Designing a minibinder against D-aminoacyl-tRNA deacylase

An exposed β-strand poses a double problem for a binder: its backbone needs hydrogen-bond partners in the proper register, while the side chains around it present a mix of polar and nonpolar surface. Such a strand, with nearby loops and helical residues, formed the site on D-aminoacyl-tRNA deacylase from Photorhabdus laumondii subsp. laumondii. No experiments stand behind these structures or outcomes; all are predictions.

Target sequence: MIALIQRVTQANVVVKNEVVGEIGHGLLVLLGVEKGDDQQKAKRLCEKVIGYRIFSDEQDKMNLNVQQIGGSLLVVSQFTLAADTQKGMRPSFSGGAAPDKADELYRYFVEQCRQSGVKTEIGRFAADMKVSLTNDGPVTFWLQV

Starting 63-residue binder: RKFIQKLEIEQIIPIKNKKGEIILEMRIIIVLESSIFEDKNGEEYLEEKIVGLKVDIEKIKSN

In the starting model, binder Lys6, Glu8, Glu10 and Ile12, all on the first strand, paired through their backbones with target Met129, Val131, Leu133 and Asn135. The binder's third strand lay against target Phe79 and Thr80. Each mutant was made from the running best and compared with it, and its mutations were carried forward only if it replaced that design.

1. K6R left predicted affinity about the same. On the binder's first strand, arginine kept the backbone hydrogen bonds to target Asp128 and Met129 but lost lysine's packing against Asp128. The backbone pairing, which either residue can supply, may have mattered more than the shape of the positive side chain.

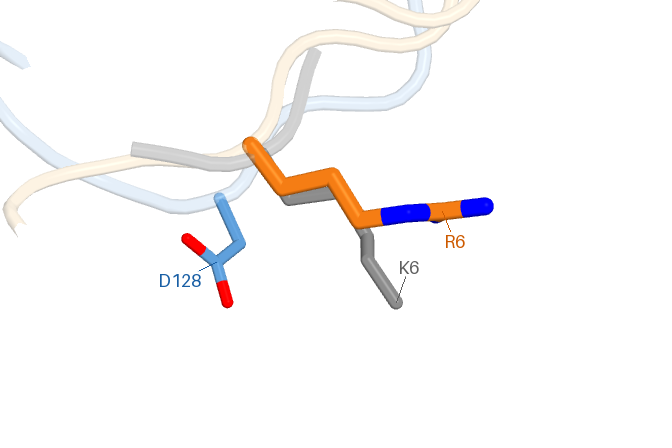
K6R beside target Asp128, with the old side chain in gray, the new one in orange and the target in blue. Dashes in these pictures mark polar contacts in a single prediction; the text counts only contacts that most of the models share.

2. L7M+E8D made no appreciable difference to predicted affinity. Where binder Leu7 had touched only target Met129, methionine also reached Val76 and Val131. The shorter acid at binder position 8 preserved the strand pairing but lost the salt bridge to target Lys130. The two effects may have cancelled, or both may have been small.

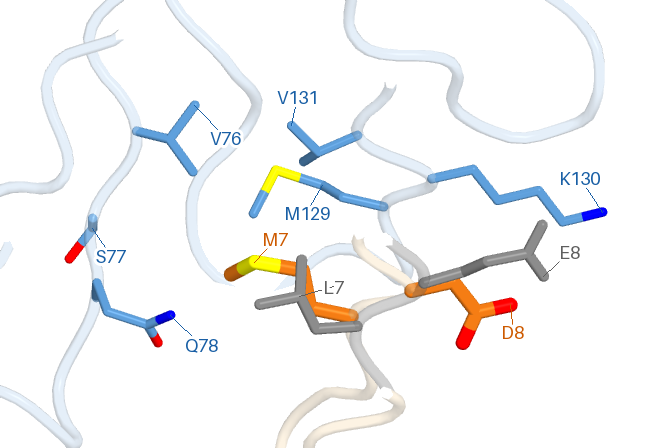
L7M+E8D with target Val76, Met129, Lys130 and Val131.

3. With Q5F, predicted affinity held steady. Binder Gln5 had rested against target Phe79 and Ala127 and hydrogen-bonded to the latter's backbone. The phenyl ring kept both neighbours and added target Ala126, but could not make the hydrogen bond, apparently an even exchange.

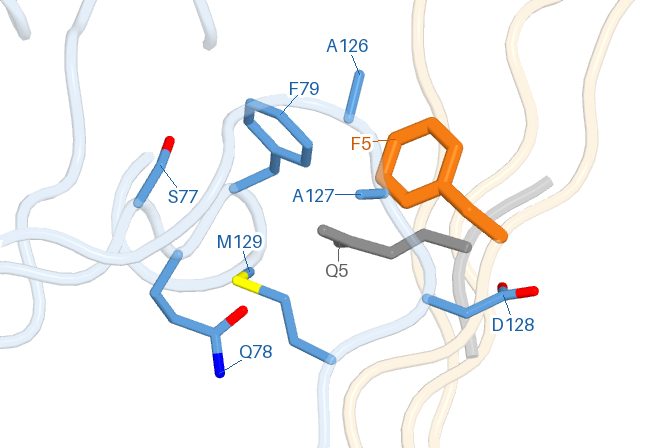
Q5F with target Phe79, Ala126 and Ala127.

4. The P14L mutant was expected to bind about as well as the running best. At this end of the binder's first strand, proline and leucine both lay against target Thr134. The larger, more flexible residue found no additional partner.

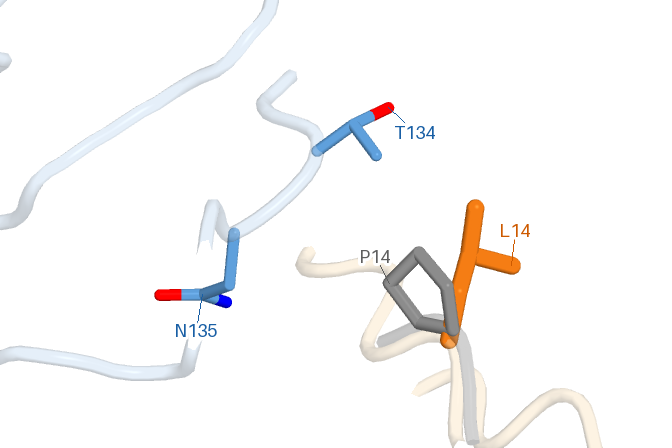
P14L next to target Thr134 and Asn135.

5. E48H also left predicted affinity essentially unchanged. On the binder's third strand, histidine gave up glutamate's hydrogen bond to target Thr80, stayed in contact with that residue and reached target Phe93. The new aromatic contact may only have made up for the lost polar one.

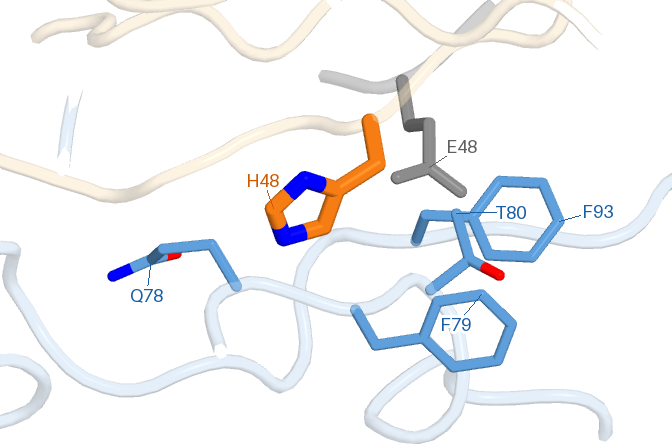
E48H near target Thr80 and Phe93, with the old binder laid onto the new pose.

6. With I4F, predicted affinity rose, and the mutant became the running best. Binder Ile4, early in the first strand, had only grazed target Asp128, whereas phenylalanine settled against target Pro99, Phe125 and Ala126. These residues offer a nonpolar patch suited to a broad aromatic ring, and covering it is the likeliest reason for the gain.

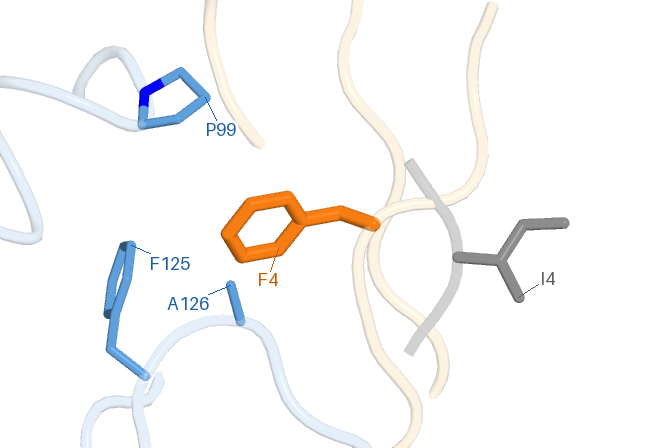
I4F with target Pro99, Phe125 and Ala126.

7. E48L did not noticeably move predicted affinity. In the running best, binder Glu48 leaned on target Phe79, and leucine touched both Phe79 and Thr80. Since neither histidine nor leucine outdid glutamate, this position seemed tolerant of quite different chemistry.

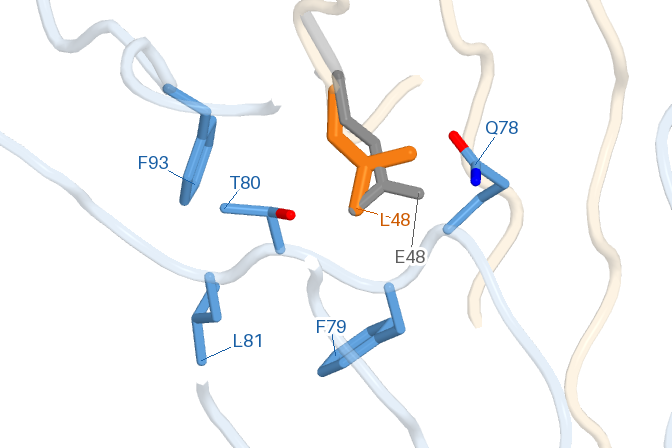
E48L with target Phe79, Thr80 and Phe93.

8. F4I+S34P was expected to be a weaker binder and was dropped. Returning binder position 4 to isoleucine removed its contacts with target Pro99, Phe125 and Ala126. On the binder's second strand, Pro34 lost serine's contact with target Phe79. The missing ring probably contributed, given mutant 6, but proline lacks a backbone NH and may also have disturbed the strand.

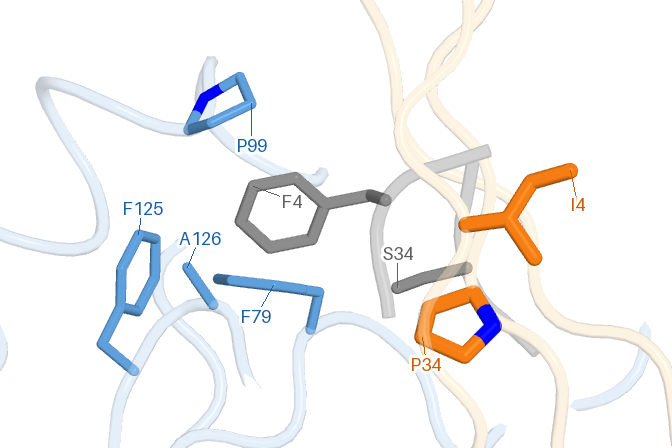
F4I+S34P with target Phe79, Pro99, Phe125 and Ala126.

9. Q5R+L46I raised predicted affinity, and both mutations entered the running best. Binder Gln5 had by now been hydrogen-bonded to the backbone of target Ala126; the longer arginine instead bonded to the backbone of target Ser77 and lay against Phe79. On the binder's third strand, Ile46 kept leucine's contacts with target Phe79 and Pro99 but lost a backbone hydrogen bond to Ala97. Binder Glu48 also gained a bond to the backbone of target Phe79. Arginine's reach or isoleucine's preference for strands could have helped, but neither mutation was tested alone.

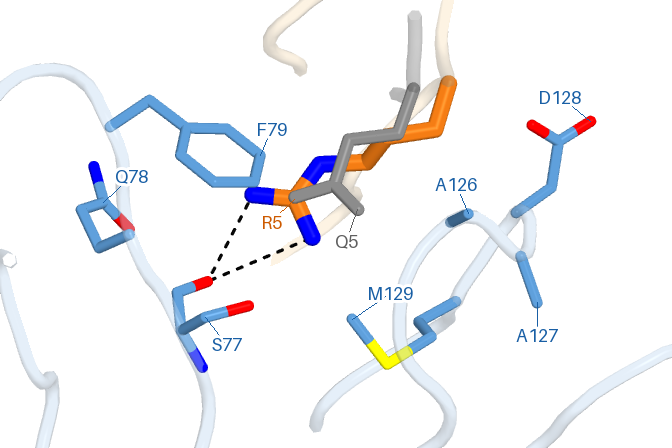
Q5R with target Ser77, Phe79 and Ala126.

10. After E10K, predicted affinity stayed level. Binder Lys10 maintained the first strand's pairing with target Val131 and Leu133, but lost glutamate's hydrogen bond and packing with Ser132. That even a charge reversal was tolerated suggests those side-chain contacts contributed little.

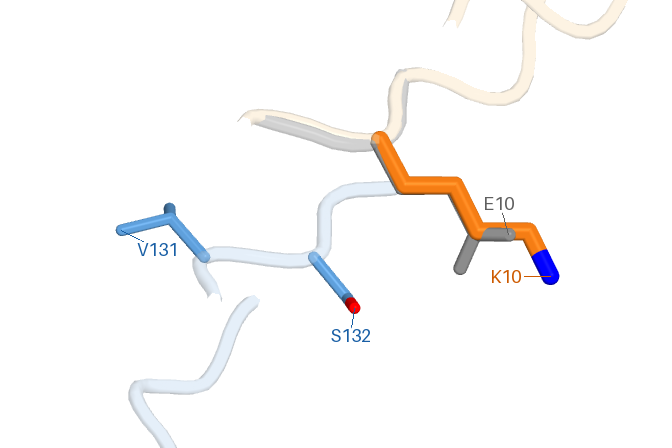
E10K beside target Val131 and Ser132.

11. E10W was expected to be neither a stronger nor a weaker binder. Tryptophan spread over target Lys130 and Ser132 without glutamate's hydrogen bond to the serine, and the backbone pairing again survived. Acidic, basic and aromatic side chains thus served about equally here.

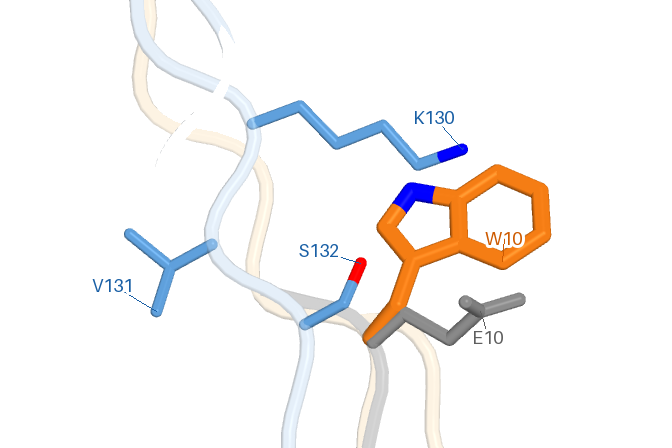
E10W with target Lys130, Val131 and Ser132.

12. I13Y was expected to be a stronger binder and took over as the running best. Late in the binder's first strand, tyrosine touched the same target residues as isoleucine, Asn135 and Pro138, while binder Gln11 lost its hydrogen bonds to target Gln6 and Asn135. A flat ring may fit better against an amide and a proline, but the contacts alone did not explain the gain.

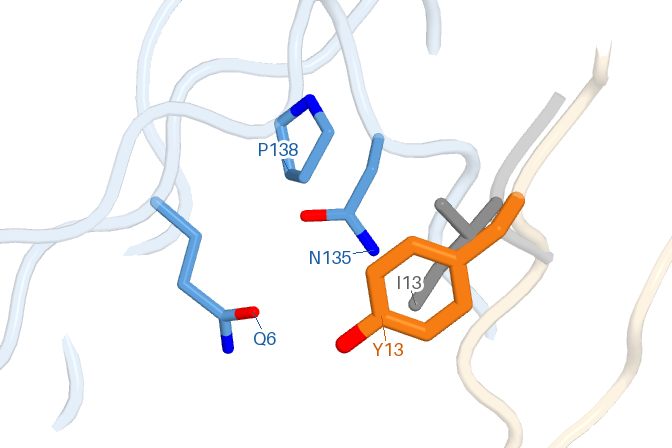
I13Y with target Gln6, Asn135 and Pro138.

13. With L32Y+S35Y, predicted affinity rose slightly, and both second-strand mutations were carried forward. Binder Leu32 had scarcely reached target Gln78 and Thr80, whereas tyrosine, longer and tipped with a hydroxyl, hydrogen-bonded to Gln78. Binder position 35 had no lasting contact with the target before or after. Elsewhere, binder Ile9 met target Leu30, and binder Gln11 regained its bond to target Gln6. The new tyrosine hydrogen bond is a plausible contributor, though the two mutations were never separated.

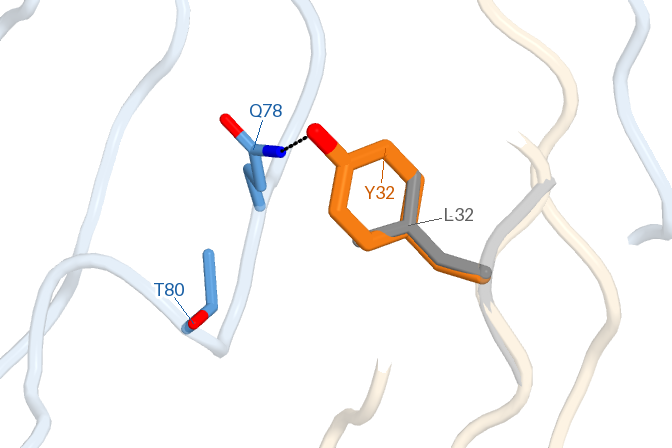
L32Y with target Gln78 and Thr80.

14. The reversion Y13I probably lowered predicted affinity, so tyrosine stayed. Isoleucine still touched target Asn135 but no longer reached Pro138. The outcome agreed with mutant 12 in favoring the ring. Isoleucine had reached that proline in earlier designs, however, so quality of fit may have mattered more than contact alone.

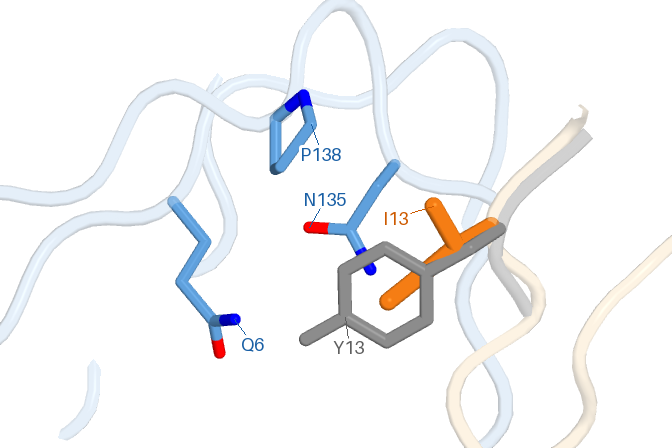
Y13I with target Gln6, Asn135 and Pro138.

15. I12L had little effect on predicted affinity. Leucine kept the binder's backbone hydrogen bonds to target Leu133 and Asn135 but lost isoleucine's packing against Leu133 and Thr134. As at binder positions 6 and 10, the main chain appeared to do most of the work.

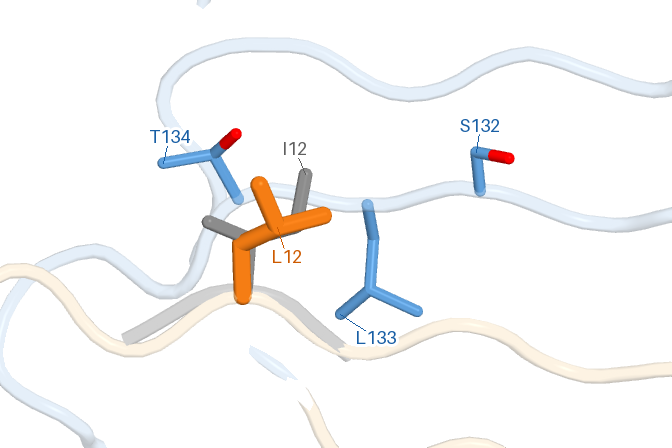
I12L alongside target Ser132, Leu133 and Thr134.

16. With R5Y+I9W, predicted affinity fell sharply, and neither mutation was kept. Binder Tyr5 lay against target Phe79, Ala126 and Ala127 but lacked arginine's bond to the Ser77 backbone. Midway along the first strand, binder Ile9 had touched only target Leu30, while tryptophan also met Leu28, Val131 and Leu133. Despite this extra contact, binder Tyr32 lost its bond to target Gln78, and binder Lys6 and Ile12 lost some packing. The bulky indole may have strained the interface, or losing arginine may have been costly; the pair could not distinguish these explanations.

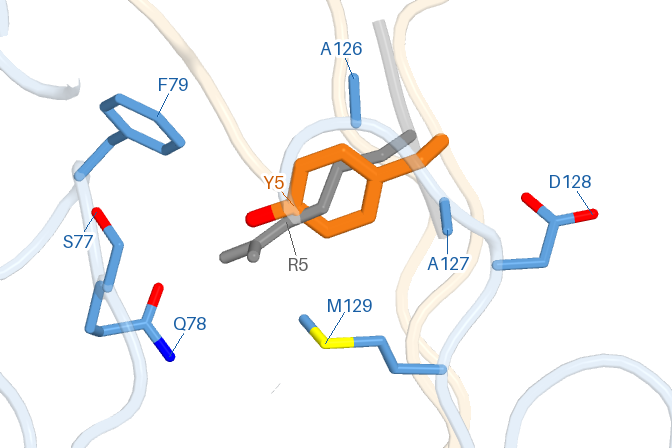
R5Y with target Ser77, Phe79, Ala126 and Ala127.

The best design overall was mutant 13, which carried I4F+Q5R+I13Y+L32Y+S35Y+L46I. It was expected to be a far stronger binder than the starting design, and its interface was modelled with moderate confidence.

Final sequence: RKFFRKLEIEQIYPIKNKKGEIILEMRIIIVYESYIFEDKNGEEYIEEKIVGLKVDIEKIKSN

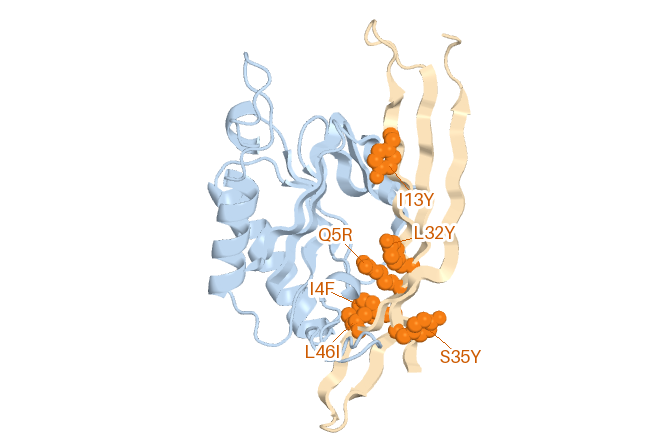
The whole final complex, with the target in pale blue, the binder in pale orange and side chains that differ from the start as orange spheres.

For this target, the predictions favored a binder strand whose positions 6, 8, 10 and 12 paired with the target backbone from Met129 to Asn135. The side-chain changes tried at those positions made little difference. The clearest gains came from aromatic rings flanking that stretch: binder Phe4 against target Pro99, Phe125 and Ala126, and binder Tyr13 against target Asn135 and Pro138. With support only from paired mutations, the predictions also favored a long hydrogen-bond donor at binder position 5 for the backbone of target Ser77, a branched nonpolar residue at 46 for target Phe79 and Pro99, and tyrosine at 32 for target Gln78.

The predictions argued against trading either flanking ring for isoleucine, and against combining tyrosine at binder position 5 with tryptophan at 9. Proline in the binder's second strand remained suspect. Added bulk and a longer list of neighbours were not enough by themselves to raise predicted affinity.